The surface that the binder covered on the ParE-like toxin of a type II ParDE toxin-antitoxin system from Lacibacter was mostly helical, with a short stretch of strand at one edge. It combined a patch of aromatic and aliphatic side chains with a row of acidic ones.

Target sequence: MAFKLIVRSDVWTDVESAVDWYDHEVSGLGQRFFHSFEESAKKIVQNPYHYSFITKNVRRCPIKRFPYSILYITEESNIFILAVINRRRSNAYIRKRVK

Starting minibinder, 89 residues: GPTPEEILKIAQDALALLEKLAGENKFPKFDAAIDKLRSQLKSLMERLDAYPEGEDPLGHEFEAKYLRINVSMLKKAMKKAEAEAAAAQ

All the structures and binding effects described here came from computation, not measurement, and may be mistaken.

The binder laid its third helix along this surface. Its Leu58 rested against target Lys42, while its Phe62 sat among target Leu5, Trp12, Phe37, Glu38 and Ala41. Binder Glu61 and Lys65 both touched target Trp12. Further along, binder Tyr66, Ile69 and Met73 covered the region around target Phe34 and Val19, and binder Lys76 formed a salt bridge with target Asp20. Each variant was compared with its parent sequence, the best design up to that point.

## Variant 1: G59P and S72T

With G59P and S72T in the third helix, predicted affinity fell. Neither position held a steady target contact before or after, but binder Leu58 lost its packing against target Lys42. Proline restricts the backbone and threonine is a poor helix former, so either could have disturbed the helix.

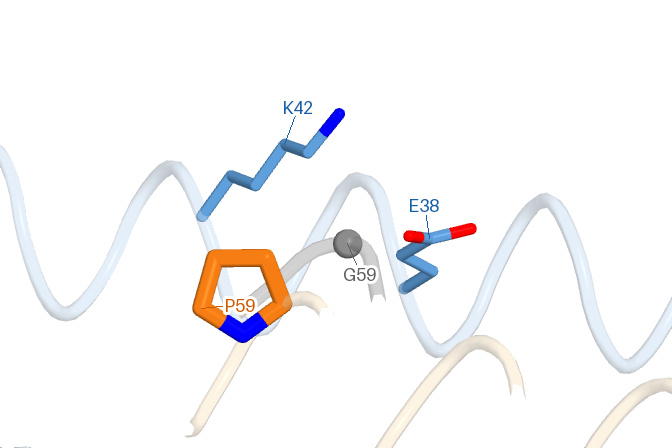
The G59P site, with the old side chain in gray, the new one in orange, and target Glu38 and Lys42 in blue. Throughout, dashed lines are the polar contacts of just the one model drawn; the text counts only contacts that most of the models share.

## Variant 2: D56L and S72A

The pair D56L and S72A ranked lower than the parent. Binder Asp56, in a loop, had grazed target Lys42, whereas leucine made no lasting contact; position 72 made none in either form. Removing a negative charge near the lysine may have contributed.

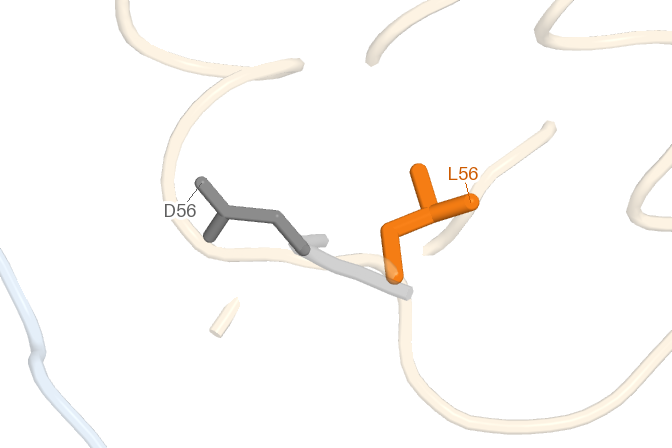
The D56L site, with the old binder laid onto the new pose and no target residue close enough to draw.

## Variant 3: F27N

The single mutation F27N was predicted to strengthen binding, and it entered the parent sequence. Neither phenylalanine nor asparagine at this loop position engaged the target steadily, so the contacts did not explain the gain. An indirect effect on the binder's own fold was possible.

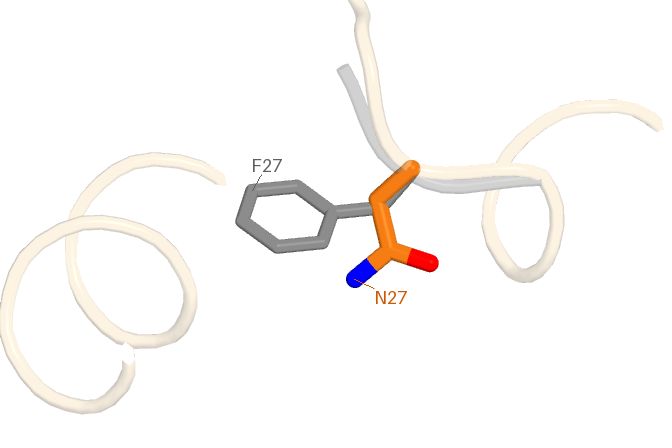
The F27N site, with the old binder overlaid on the new pose and no target residue within drawing range.

## Variant 4: I69R

On introducing I69R, predicted affinity fell sharply. Binder Ile69 had packed against target Glu16, Val19 and Phe34, and with arginine there the binder could not be placed reliably. A long, charged side chain probably suited this largely nonpolar spot poorly, despite the acids nearby.

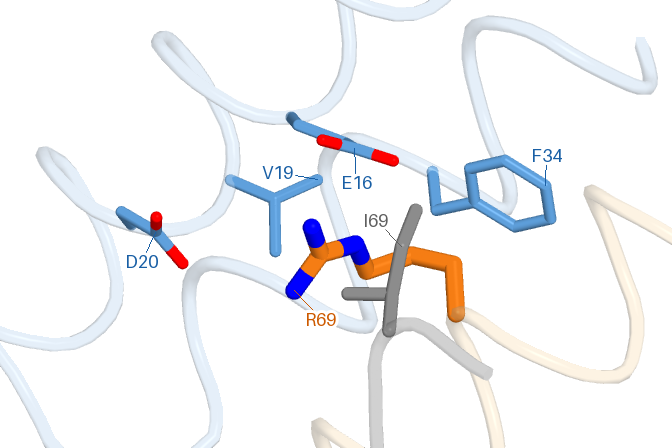
The I69R mutation beside target Glu16, Val19, Asp20 and Phe34.

## Variant 5: G1I and K65W

Combining G1I with K65W gave a lower ranking. Binder Gly1 had only brushed target Ile6, whereas isoleucine packed against both Lys4 and Ile6 of that strand. Tryptophan at 65 lay against target Trp12, as lysine had. Elsewhere, binder Ser72 gained a hydrogen bond to target Glu16, and binder Phe62 lost touch with target Val7. Added hydrophobic bulk brought no net benefit, for reasons the contacts left unclear.

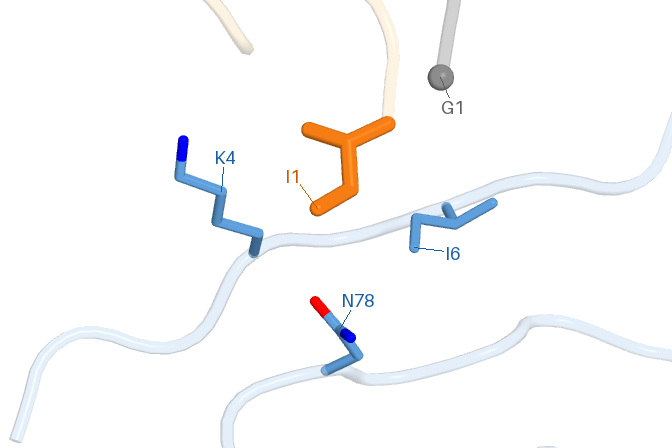
The G1I mutation with target Lys4, Ile6 and Asn78.

## Variant 6: K65E and I69A

Together, K65E and I69A were predicted to weaken binding greatly. In the parent, binder Lys65 had leaned on target Trp12, and binder Ile69 on target Glu16, Val19 and Phe34; the variant had no dependable pose. Alanine removed most of a nonpolar side chain, while glutamate reversed a charge facing an acidic surface. Either or both could have been responsible.

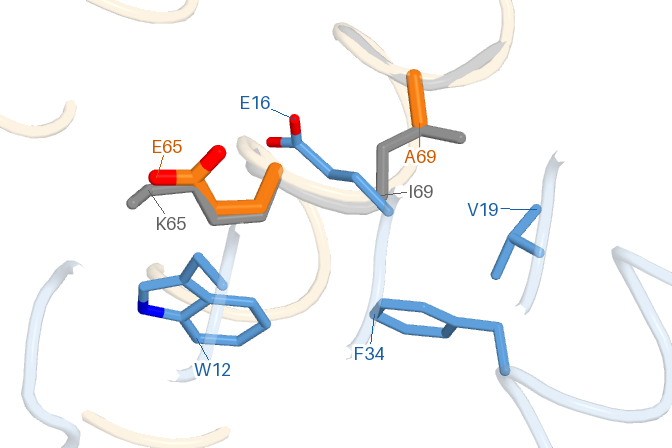
I69A and K65E laid onto the earlier design's pose, with target Trp12, Glu16, Val19 and Phe34.

## Variant 7: L58I and E61P

L58I with E61P left predicted affinity about the same, and the parent was retained. Isoleucine kept the contacts of binder Leu58 with target Glu38, Ala41 and Lys42, and added target Leu5. Proline gave up the hydrogen bond and packing between binder Glu61 and target Trp12. Those interactions were either dispensable or offset by gains, which included a salt bridge from binder Lys76 to target Glu16.

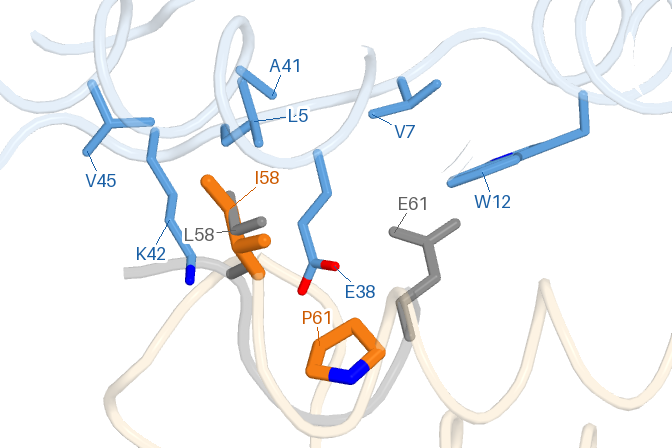
L58I and E61P among target residues including Leu5, Trp12, Glu38, Ala41 and Lys42.

## Variant 8: P2F and M73R

With P2F and M73R, the modelled interface improved, and both mutations were carried forward. Binder Met73 had touched target Val19 and Asp23. Arginine kept that packing, extended it to target Glu16 and Asp20, and formed salt bridges with both aspartates. Its chemistry fitted the site, offering a hydrocarbon stem for the valine and a positive tip for the acids.

Position 2 had no steady contact in either form, but neighbouring Gly1 gained a backbone hydrogen bond with target Leu5. Binder Lys76 also paired with target Glu16, while binder Glu61 let go of target Trp12. Arginine offered the more direct explanation, although its effect was not isolated.

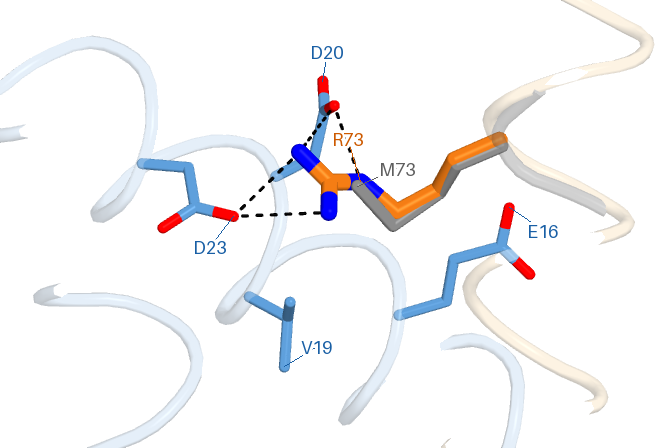
M73R with target Glu16, Val19, Asp20 and Asp23, the old binder laid onto the new pose.

## Variant 9: H60F and K65Q

For H60F with K65Q, predicted affinity was lower. Position 60 had no stable contact with either side chain, and glutamine at 65 preserved the packing on target Trp12. Binder Glu61 regained that tryptophan, but the backbone bond to target Leu5 disappeared, as did a salt bridge between binder Asp56 and target Lys42. The cost may have lain in these indirect changes, which could not be assigned to one mutation.

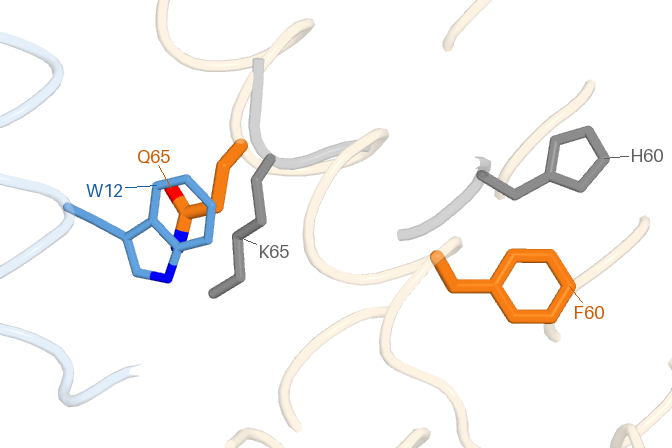
K65Q and H60F shown with target Trp12.

## Variant 10: K65E and Y66D

The variant carrying K65E and Y66D ranked far lower. Binder Tyr66 had packed against target Gln31 and Phe34; aspartate hydrogen-bonded to the first and still touched the second, and binder Glu65 stayed on target Trp12. The pose shifted, however, and the backbone bond from binder Gly1 moved from target Leu5 to Val7. Losing an aromatic ring and adding negative charge near an acidic surface were both plausible causes.

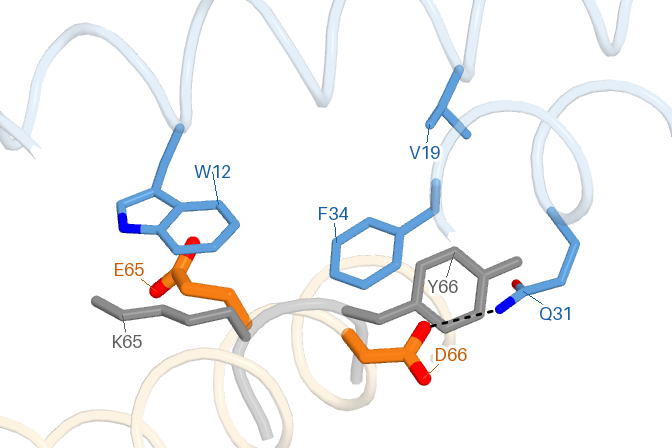
Y66D and K65E with target Trp12, Val19, Gln31 and Phe34.

## Variant 11: G59E and I69M

Under G59E and I69M, the modelled interface deteriorated. Binder Gly59 had scarcely reached target Glu38 and Lys42, and glutamate formed a salt bridge with that lysine. Methionine at 69 touched target Val15, Glu16, Val19 and Phe34, where this parent's isoleucine had met only Glu16. Yet binder Asp56 lost its own bridge to the lysine, and binder Arg73 lost packing on target Val19 and Asp23. The new contacts seemed to come at the expense of existing ones.

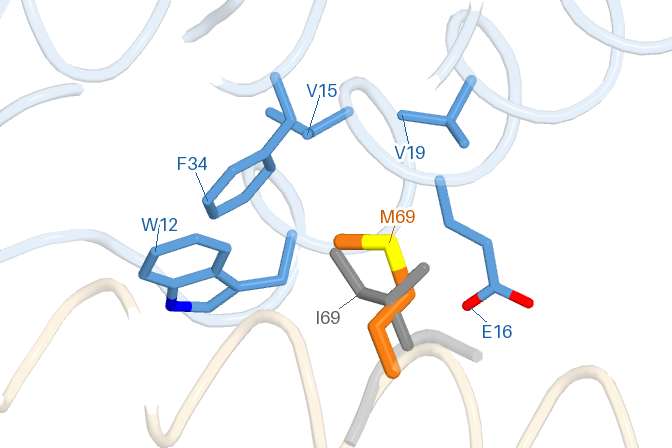
I69M with target Trp12, Val15, Glu16, Val19 and Phe34.

## Variant 12: G59D and I69V

At the same positions, G59D and I69V made predicted affinity fall steeply. The light contacts of binder Gly59 and the packing of binder Ile69 on target Glu16 gave way to a complex too uncertain to interpret. Valine is one carbon smaller than isoleucine, and aspartate may have been repelled by target Glu38, but neither explanation could be singled out.

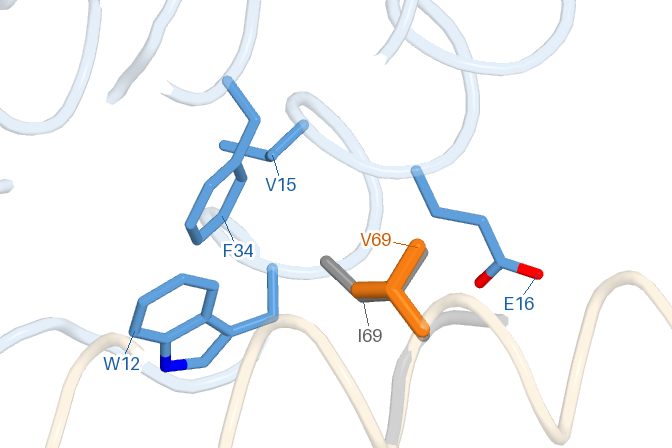
I69V with target Trp12, Val15, Glu16 and Phe34.

## Variant 13: G59S

G59S alone ranked about level with the parent and was not kept. Serine, like glycine, only skimmed target Glu38 and Lys42. This edge of the interface apparently had room for a small, neutral side chain.

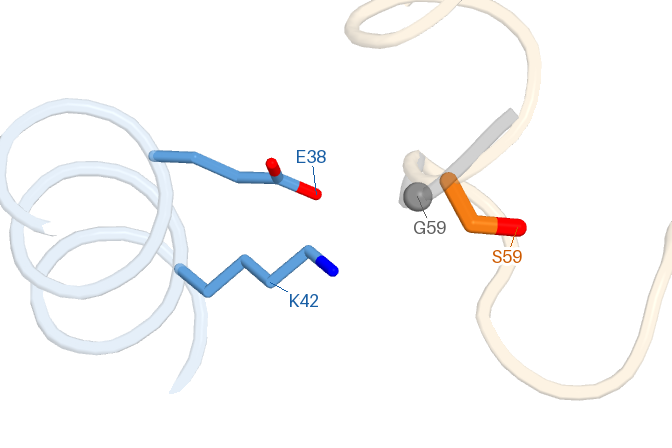
G59S beside target Glu38 and Lys42.

## Variant 14: K65R and Y66K

K65R and Y66K were jointly predicted to weaken binding. Arginine at 65 remained against target Trp12. Lysine at 66 kept the tyrosine's contact with target Phe34, but left target Gln31 and formed a salt bridge with target Glu38. The binder also lost its backbone bond to target Leu5 and its bridge to target Lys42. The new ion pair presumably could not repay these losses and that of the ring.

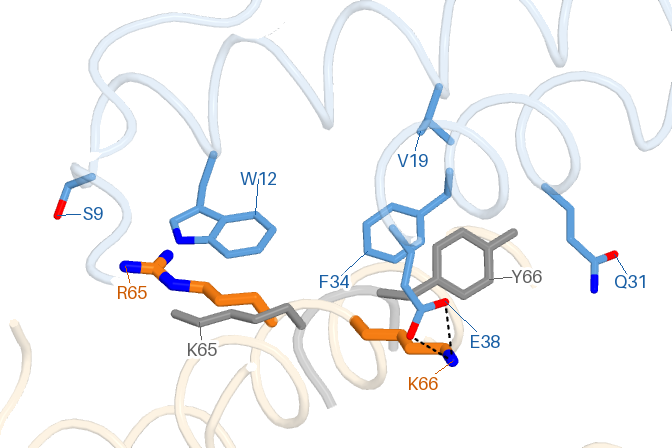
Y66K and K65R with target residues including Trp12, Gln31, Phe34 and Glu38.

## Variant 15: Y66I and K76R

After Y66I and K76R, predicted affinity was much lower. Isoleucine at 66 touched target Phe34 but, unlike tyrosine, missed target Gln31. Arginine at 76 exchanged the lysine's partner, target Glu16, for target Asp20 and Asp23, which binder Arg73 had served in the parent. A branched side chain may have been a poor substitute for the flat ring, or the arginines may have competed.

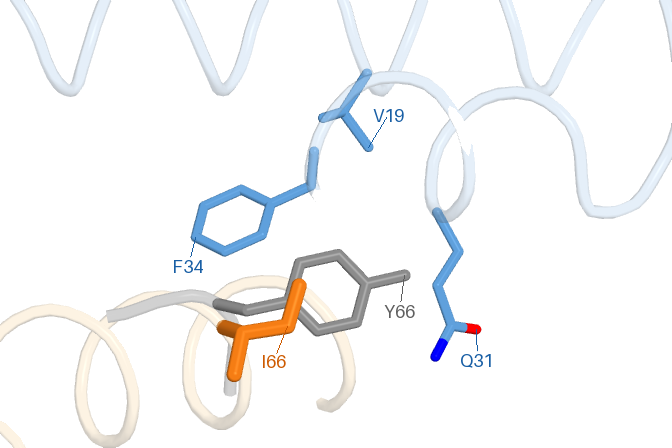
Y66I with target Val19, Gln31 and Phe34.

## Variant 16: K65Y and Y66A

When K65Y was paired with Y66A, the modelled interface deteriorated severely. Tyrosine at 65 took over the contact with target Trp12, while alanine at 66 retained target Phe34 and lost target Gln31. The pose shifted, with binder Gly1 again bonding to target Val7 instead of Leu5. A ring placed one position earlier apparently could not stand in for binder Tyr66.

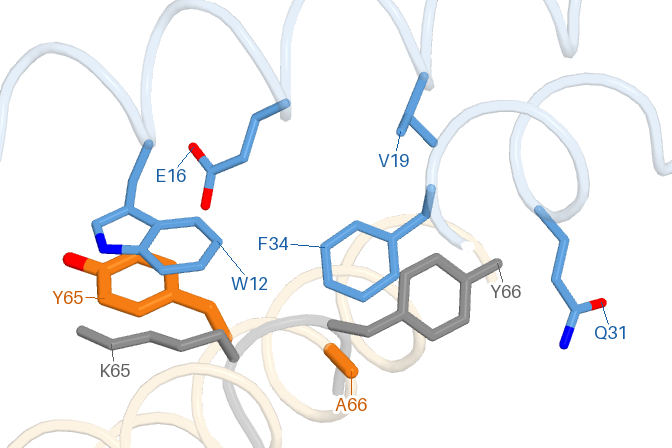
Y66A and K65Y with target Trp12, Glu16, Val19, Gln31 and Phe34.

## Variant 17: F62I and S72H

F62I with S72H ranked far below the parent, and no trustworthy pose emerged. Binder Phe62 had nestled among target Leu5, Trp12, Phe34, Phe37, Glu38 and Ala41, and binder Ser72 had hydrogen-bonded to target Glu16. Isoleucine probably could not fill that aromatic pocket, although the bulkier histidine may have shared the blame.

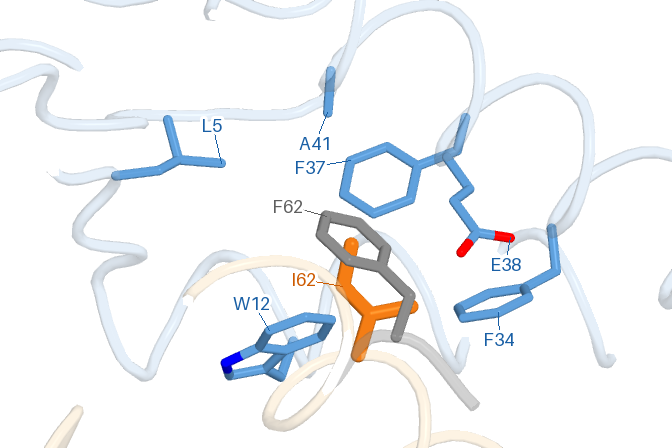
F62I with target Leu5, Trp12, Phe34, Phe37, Glu38 and Ala41.

## Variant 18: A16E and K65Q

With A16E and K65Q, predicted affinity rose, and both joined the parent sequence. Binder position 16, in the first helix, made no steady target contact as alanine or glutamate. Glutamine at 65 packed against target Trp12 just as lysine had, so the contacts did not account for the gain. Since K65Q had ranked lower alongside H60F in the same parent, the accompanying mutation evidently mattered.

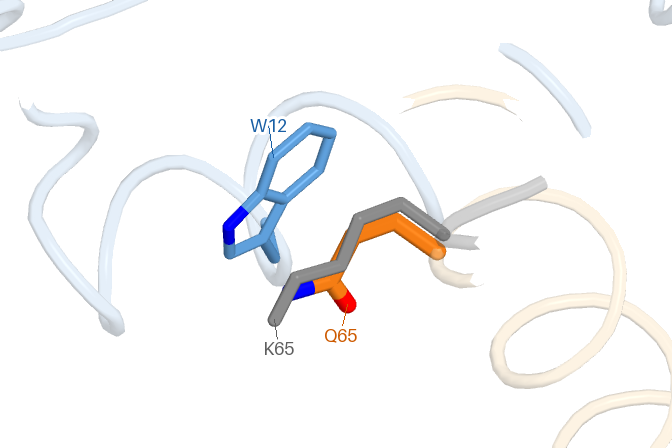
K65Q beside target Trp12.

## Variant 19: L17E and G59S

L17E and G59S brought no appreciable change in predicted affinity, and neither was adopted. Binder position 17 lacked a lasting target contact before and after. Serine at 59 now hydrogen-bonded to target Lys42, which glycine had hardly reached. Such a bond at the rim competes with water and may have been worth little.

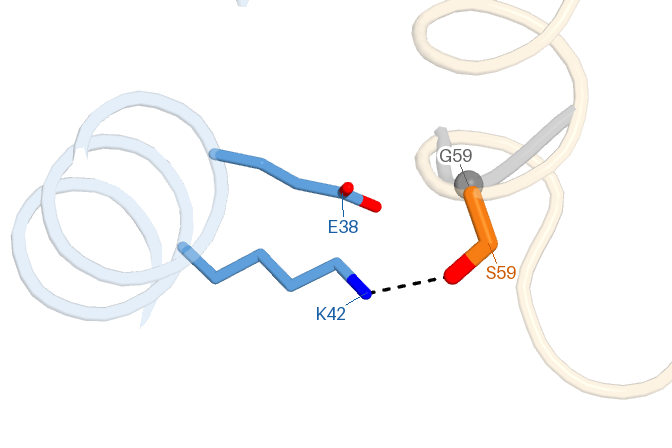
G59S shown with target Glu38 and Lys42.

## The resulting design

The best design was variant 18, which carried P2F, A16E, F27N, K65Q and M73R. It ranked far higher than the starting design, and its interface was modelled with confidence.

Final sequence: GFTPEEILKIAQDALELLEKLAGENKNPKFDAAIDKLRSQLKSLMERLDAYPEGEDPLGHEFEAQYLRINVSRLKKAMKKAEAEAAAAQ

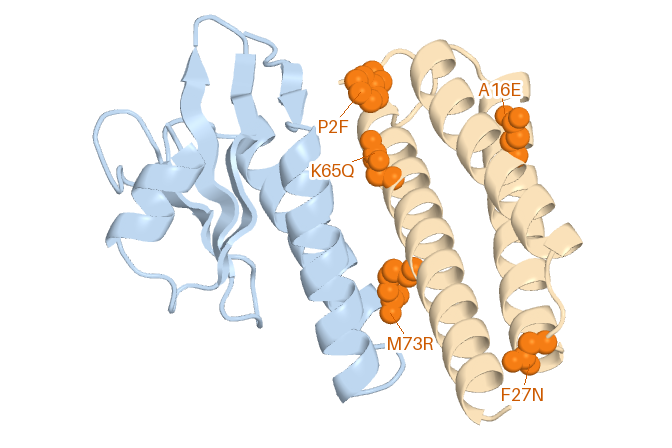
The whole final complex, with the target in pale blue, the binder in pale orange and the side chains that differ from the start as orange spheres.

## What the target asked of a binder

The predictions favored a helix with a nonpolar centre: Phe62 in the pocket lined by target Trp12, Phe34 and Phe37, Tyr66 across target Gln31 and Phe34, and Ile69 against target Val15 and Glu16. Every variant that altered one of these three ranked lower, although only I69R was tested alone. Position 65 reached target Trp12 with many different side chains and held glutamine in the best design.

Around this centre, the predictions favored complementary polar groups. Binder Arg73 bridged target Asp20 and Asp23, while binder Lys76 and Ser72 engaged target Glu16. At the other end, binder Asp56 paired with target Lys42, an aliphatic residue at 58 packed on target Leu5 and Lys42, and the backbone of binder Gly1 bonded to the target strand. Position 59 did best as glycine or serine.

The models disfavored arginine at 69, and likewise variants that shortened that side chain, removed the ring at 62 or 66, or placed an acid at 59 or 65. New salt bridges were no guarantee of higher predicted affinity, and every variant that improved it left the nonpolar centre in place.